Designing a nanobody against a molybdopterin synthase sulfur carrier subunit

The target was the sulfur carrier subunit of molybdopterin synthase from an unclassified Candidatus Bathyarchaeota archaeon. Proteins of this family supply sulfur for making the molybdenum cofactor.

Target sequence: MKTKARYFAAVREITGKQEETFEVPDKTTVKDLLLILSDKYGQSLRDYIFISGAEEPVSHLNFLLDGNNVSLMNGMKTALYEGCTFAIIPPVGGGSAE

The site was a helical surface flanked by loops, and the binder was a nanobody of 118 residues.

Starting design: EVQLVESGGGLVQAGGSLRLSCAASGSDEIARLRRWYRQAPGKQRELVASIYDNGVAVYVDSVKGRFTISRDNAENTLYLQMNSLKPEDTAVYYCWDYYSGDDAADYWGQGTQVTVSS

Modelled complex:
Amino acid sequence: MKTKARYFAAVREITGKQEETFEVPDKTTVKDLLLILSDKYGQSLRDYIFISGAEEPVSHLNFLLDGNNVSLMNGMKTALYEGCTFAIIPPVGGGSAE
Amino acid sequence: EVQLVESGGGLVQAGGSLRLSCAASGSDEIARLRRWYRQAPGKQRELVASIYDNGVAVYVDSVKGRFTISRDNAENTLYLQMNSLKPEDTAVYYCWDYYSGDDAADYWGQGTQVTVSS
């Protein structure tokens, strides 16, 4: 299935791209895609996304699937779907850093 | 339910070689992604190498050209061939398996010690 990733702020700087299209197997999850990206873009992206040594994403990043935060869906196990847009967004709308 | 058991660690002199193995049991499925990590005393666990179910391998810069990751899907076994070992390669080495799909899950081994003496 065909999906799109969009990169913002530091993630855009690390990848050097605003967006990227992927062809991924059916039932590919958000975590699957994050692991693929972390291998593609190396330690800079791994250190930004994941808690070191745990392969769990840091809590301050927002992951959106067609504008919906995956924390309100199935989290990291949320399945991608045909034509969806996945976004990795640093927190910009909450807390004191707004 | 999936159990990972590392073996092949030990004491070796600098410049030597070791081959690590990680046997996986408890699943009929093959892992989407398998990795070796290592943790030196007083440091955080770090990635060493990754290998996907299609055989594509990725290495961190510090081990490129010296380490080779491979997998045998029929035997459900992951390998790390470590050549030209250096004292800074001293660590506990862990295998890690990631299974994708409806019941996506990851599993850690208990680790095997590698000690490289000068």

The helical part of the site mixed charged residues (Lys31, Asp32, Asp39, Arg46) with hydrophobic ones (Leu35, Ile36), while Ser52 and Glu55 lay in an adjoining loop. The nanobody met this surface with its three CDR loops and part of its framework. Numbering is sequential along each chain and follows no antibody scheme, and mutations always refer to the binder. Nothing here was measured: every structure and every effect on binding was predicted.

Round 1. The Arg32Gly mutant was predicted to bind the target far less avidly than the running best, at this point the starting design. In CDR1, the binder's Arg32 had formed a salt bridge with the target's Asp32. Glycine left no side chain to meet that residue, and the mutant could not be placed reliably on the target. Lost contact and a more flexible loop may both have contributed. Arginine stayed.

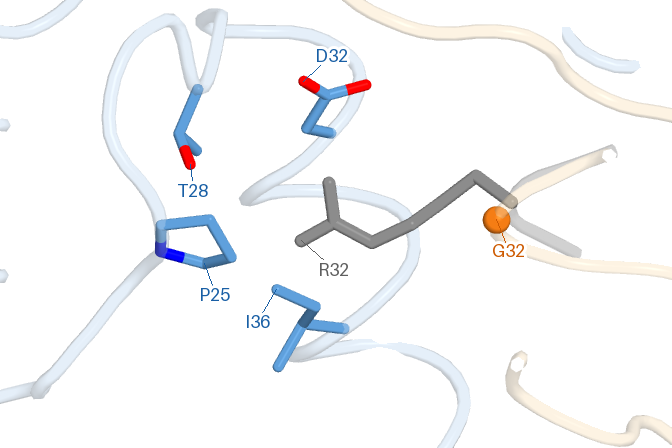
Arg32Gly near target residues Thr28, Asp32 and Ile36, with the old side chain in gray, the new one in orange and the target's residues in blue. Here and below, any dashes link polar atoms that lie close in one sampled model; the text follows the consensus of the predictions, so the two can differ.

Round 2. Trp96Arg/Asp106Gln greatly weakened predicted binding. Both positions lay in CDR3, where Trp96 had rested against the target's Leu35 and Glu55, and Asp106 had formed a salt bridge with its Lys31. The mutations put a positive charge beside a hydrophobic residue and neutralized one partner of an ion pair. No dependable binding mode emerged, and either change could have been responsible. Neither was kept.

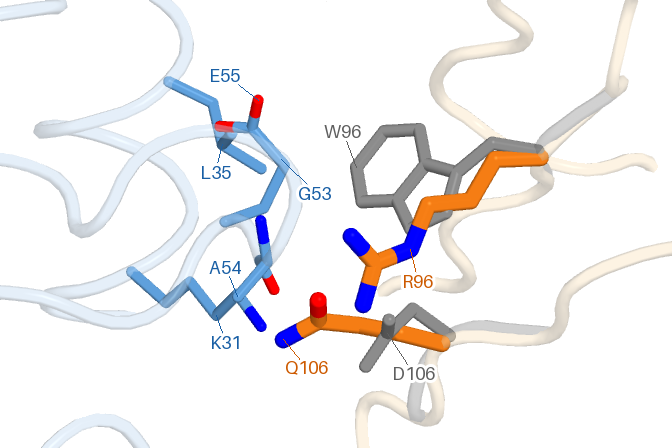
Trp96Arg/Asp106Gln, overlaid on the earlier design's pose, with target residues Lys31, Leu35 and Glu55.

Round 3. With Arg35His, predicted binding went sharply downward. Arg35 in CDR1 had made salt bridges to the target's Asp39 and Glu55 and a hydrogen bond to its Ser38. Histidine is shorter and mostly uncharged at neutral pH, so it probably could not link the two acids. The position of this mutant on the target was uncertain, and arginine was retained.

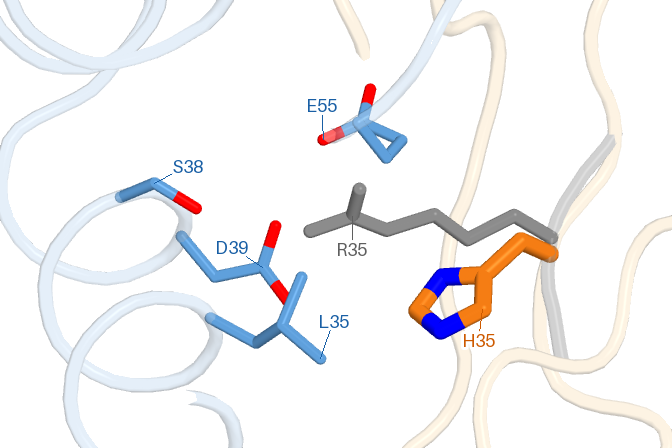
Arg35His, overlaid on the earlier design's pose, with target residues Ser38, Asp39 and Glu55.

Round 4. The Trp96Leu/Asp106Glu form of the binder was expected to grip the target less tightly. Leucine kept position 96 hydrophobic and glutamate kept position 106 negative, and the setback was smaller than in round 2. Even so, no reliable complex showed the contacts with the target's Leu35, Glu55 and Lys31 surviving. The broad tryptophan ring or the exact reach of the aspartate may have mattered. The starting design remained the running best.

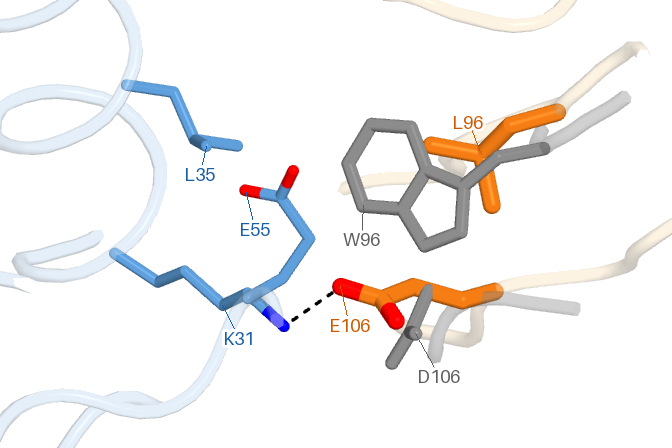
Trp96Leu/Asp106Glu with target residues Lys31, Leu35 and Glu55.

Round 5. The Ser100Arg mutant was predicted to bind much less avidly than the running best. Ser100 in CDR3 had hydrogen-bonded to the target's Asp32. Arginine can pair with aspartate, but it needs far more room than serine, and this mutant found no convincing position on the target. A plausible reading is that the spot suited only a small hydrogen-bond donor. Serine stayed.

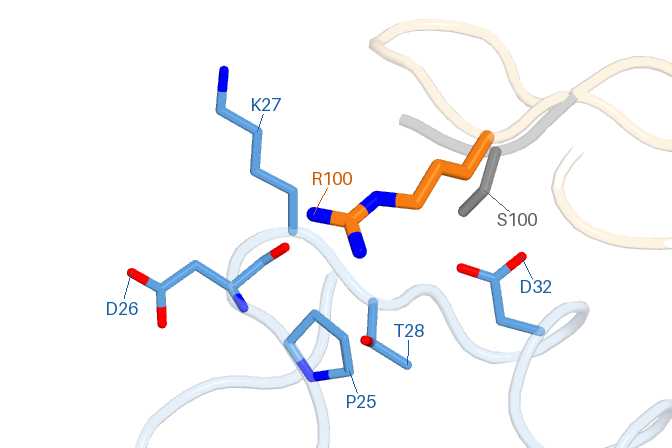
Ser100Arg, overlaid on the earlier design's pose, with target residues Lys27, Thr28 and Asp32.

Round 6. Ser50Arg substantially weakened binding in the model. Ser50 in CDR2 had hydrogen-bonded to the target's Asp39, which was also contacted by the binder's Arg35, Tyr52 and Val58. The mutant's binding mode was left unresolved. With so many side chains around one aspartate, crowding probably outweighed any attraction from the added charge, and the mutation was dropped.

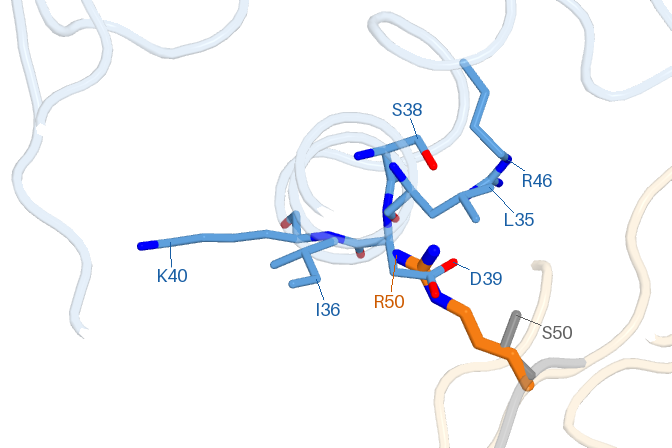
Ser50Arg, overlaid on the earlier design's pose, with target residues Leu35, Asp39 and Arg46.

Round 7. For Arg32Phe/Ala105Ser, the predicted change in binding was strongly upward. The binder's position 32 gave up its salt bridge to the target's Asp32 and instead laid an aromatic ring against that residue. Position 105 in CDR3 made no lasting target contact as either alanine or serine. Taken with round 1, this suggested that bulk at position 32 mattered more than charge. However, the contacts alone did not explain so large a gain, and serine could have acted through the shape of CDR3, so neither mutation could be credited separately. Both were carried forward in the new running best.

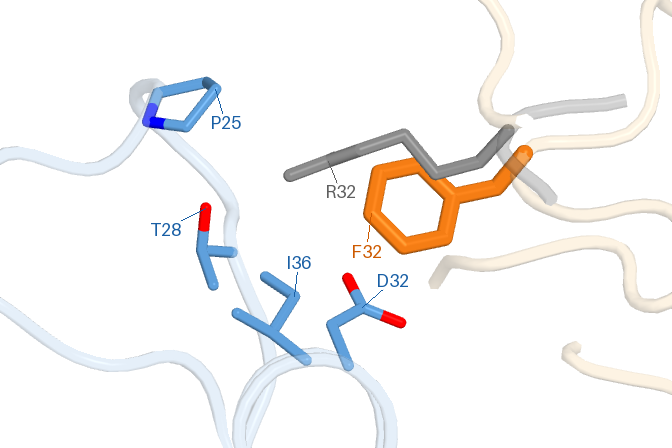
Arg32Phe with target residues Thr28, Asp32 and Ile36.

Round 8. The Leu33His/Asp103Trp form was modelled as gripping the target far less tightly than the running best. Leu33 in CDR1 had made a hydrophobic contact with the target's Leu35, whereas Asp103 in CDR3 had only grazed its Lys77. No trustworthy arrangement was found for the mutant. A polar ring against leucine may have been unfavorable, but the large tryptophan could also have disturbed CDR3. Both mutations were discarded.

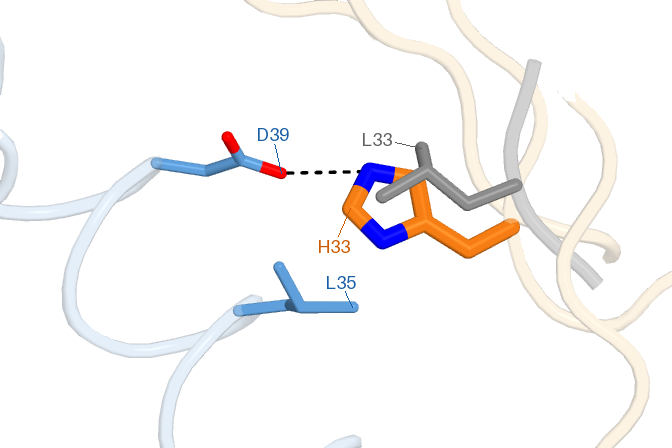
Leu33His with target residues Leu35 and Asp39.

Round 9. The Leu33Val/Tyr98Ile mutant was expected to bind far less avidly than the running best. Both original residues had touched the target's Leu35. Tyr98 in CDR3 had also lain against the target's Lys31 and Asp32, donating a hydrogen bond to the latter. The replacements were hydrophobic but smaller, and the mutant had no well-defined place on the target. Together they probably left Leu35 poorly covered, besides removing the hydrogen bond. Neither was kept.

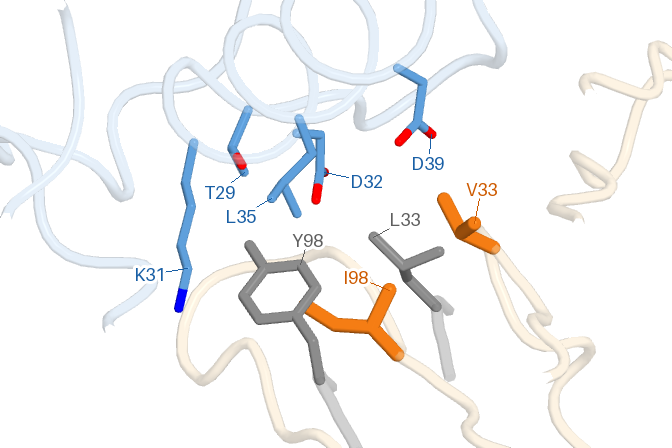
Leu33Val/Tyr98Ile with target residues Lys31, Asp32 and Leu35.

Round 10. Ala104Met improved predicted binding. Alanine at this CDR3 position had touched only the target's Lys77, whereas methionine also reached its Lys31 and Met76. Lysine carries a hydrocarbon stem beneath its charged tip, so two lysines and a methionine can offer a useful nonpolar surface. The long, flexible side chain probably helped by filling space that alanine had left open. Met104 joined Phe32 and Ser105 in the running best.

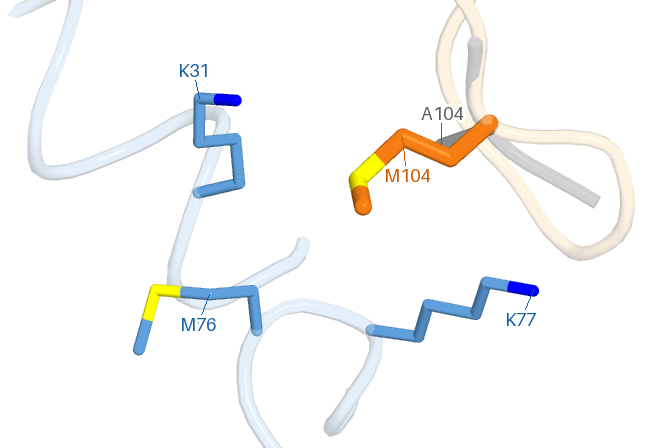
Ala104Met with target residues Lys31, Met76 and Lys77.

Round 11. Tyr52Asn sent predicted binding steeply downward. Tyr52 in CDR2 had done two jobs, lying against the target's Ile36 and Asp39 and hydrogen-bonding to Asp39. Asparagine can also form hydrogen bonds, but it lacks the reach and the flat nonpolar face of tyrosine. That loss may explain why the mutant could not be positioned with any certainty. Tyrosine stayed.

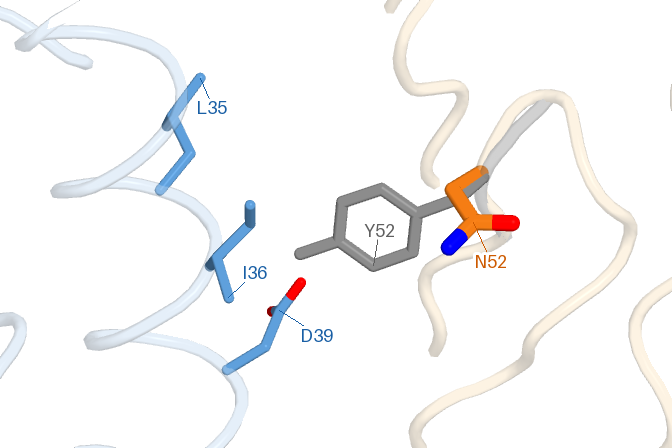
Tyr52Asn, overlaid on the earlier design's pose, with target residues Ile36 and Asp39.

Round 12. The Tyr52Trp form was predicted to grip the target less tightly. Tryptophan preserved the contacts with the target's Ile36 and Asp39, including the hydrogen bond, and added one with its Leu35. It fared better than asparagine, consistent with a preference for an aromatic ring here, but the contacts did not explain why it fell short of tyrosine. The larger ring may have fitted less comfortably, and it was not adopted.

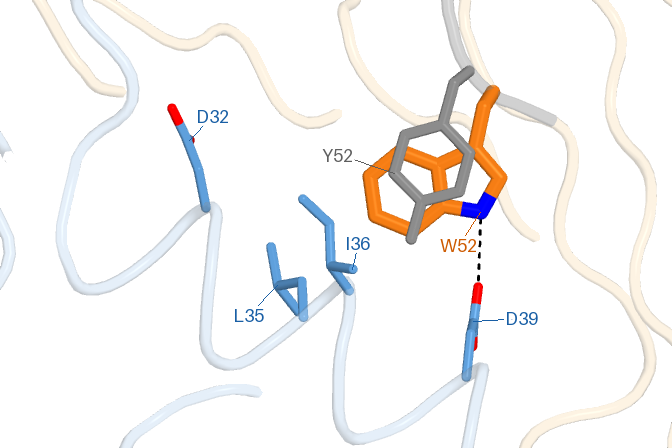
Tyr52Trp with target residues Leu35, Ile36 and Asp39.

Round 13. The Ser50Thr mutant was expected to bind less avidly than the running best. Threonine kept the hydrogen bond to the target's Asp39 and also pressed against that residue, so no contact was lost. Read alongside the larger setback with arginine, this suggested a position too tight even for an extra methyl group. As in round 12, added contact did not mean better predicted binding, and serine was retained.

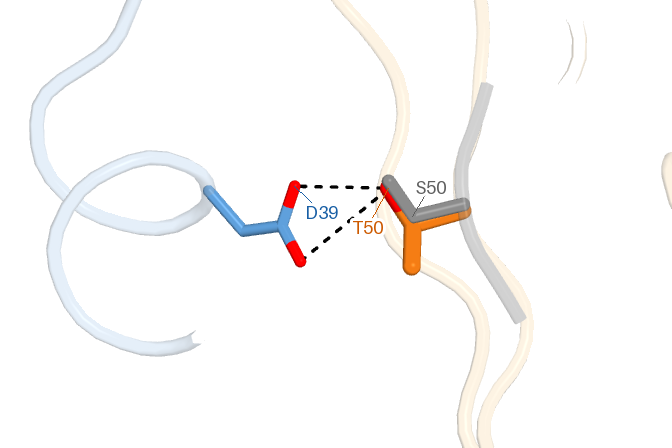
Ser50Thr with target residue Asp39.

Round 14. Leu33Tyr/Asp102Arg severely weakened computed binding. Leu33 had rested on the target's Leu35. Asp102 in CDR3, which had paired with the target's Lys27 in the starting design, by now made a backbone hydrogen bond with its Lys77. The mutant gave no credible complex. Tyrosine may have been too large, or the charge reversal may have been unwelcome near the target's lysines. The running best was unchanged.

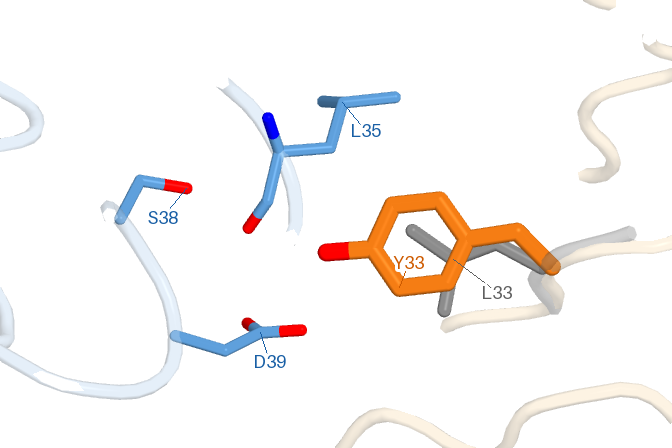
Leu33Tyr, overlaid on the earlier design's pose, with target residues Leu35, Ser38 and Asp39.

Round 15. With Arg35Leu/Val58Phe, the expected shift in binding was far downward. Leucine could not replace the salt bridges from Arg35 to the target's Asp39 and Glu55, and phenylalanine added bulk where Val58 in CDR2 had touched that same aspartate. How the mutant would sit on the target remained unclear. The result agreed with round 3 on the value of arginine, although Phe58 may have shared the blame. Both mutations were set aside.

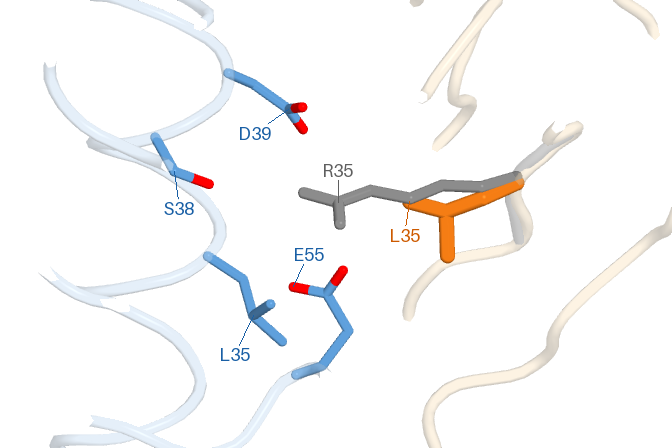
Arg35Leu, overlaid on the earlier design's pose, with target residues Ser38, Asp39 and Glu55.

Round 16. The Tyr98Leu form was modelled as gripping the target much less tightly. Leucine lacked both the ring that had spanned the target's Lys31, Asp32 and Leu35 and the hydroxyl that had bonded to Asp32, and no reliable placement was found. Unlike round 9, this round changed position 98 alone, and it suggested that hydrophobicity by itself was not enough there. Tyrosine stayed.

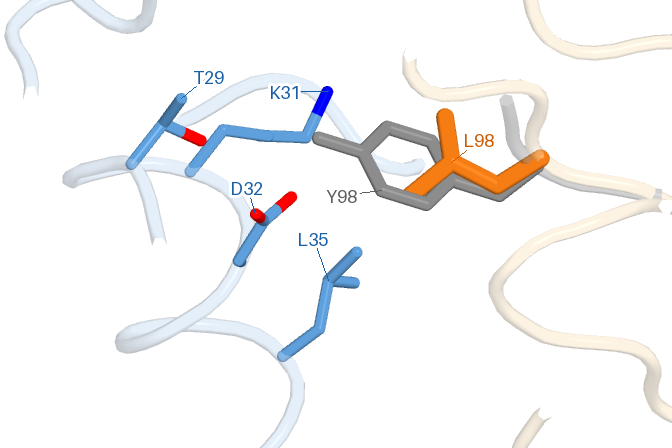
Tyr98Leu with target residues Lys31, Asp32 and Leu35.

Round 17. The Phe32Asp/Ser100Thr mutant was predicted to bind far less avidly than the running best. Both positions had faced the target's Asp32, the phenylalanine through packing and the serine through a hydrogen bond. The mutant's binding mode could not be established. The new aspartate probably repelled the target's own, and threonine may have crowded the spot that serine had filled, but the two effects could not be separated. Neither mutation was kept.

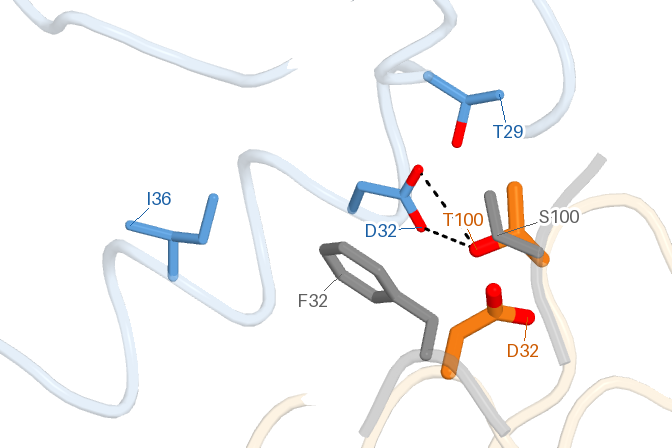
Phe32Asp/Ser100Thr with target residues Thr29, Asp32 and Ile36.

The best design overall was the one from round 10, carrying Arg32Phe/Ala104Met/Ala105Ser. It was predicted to bind far better than the starting design, although its modelled interface was only moderately certain.

Final design: EVQLVESGGGLVQAGGSLRLSCAASGSDEIAFLRRWYRQAPGKQRELVASIYDNGVAVYVDSVKGRFTISRDNAENTLYLQMNSLKPEDTAVYYCWDYYSGDDMSDYWGQGTQVTVSS

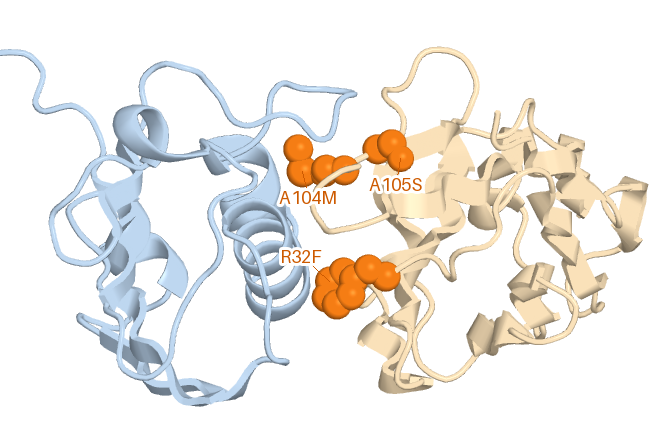
The whole final complex, with the target in pale blue, the binder in pale orange and the side chains that differ from the start as orange spheres.

The predictions favored a binder that surrounded the target's Asp32, Leu35 and Asp39 with closely fitting side chains. They favored arginine at binder position 35 to bridge the target's Asp39 and Glu55, tyrosines at 52 and 98 to combine packing with hydrogen bonds to its aspartates, and small serines at 50 and 100 to bond to those same acids. At the edge of the site, methionine at 104 suited the patch formed by the target's Lys31, Met76 and Lys77.

Phenylalanine at binder position 32 was favored together with Ser105. Leu33 and Trp96, which covered the target's Leu35, also appeared worth keeping, though they were only ever changed alongside other residues. The framework's Tyr37, Gln44 and Leu47 met the target's Glu55, Ser52 and Arg46, respectively, but went untested.

The predictions argued against enlarging the two serines, replacing either tyrosine, giving up the charge of Arg35, or putting glycine and probably an acid at binder position 32. On this acidic surface, adding arginine where a small donor already fitted was predicted to hurt binding, whereas extending a nonpolar side chain onto a neighboring patch was predicted to help.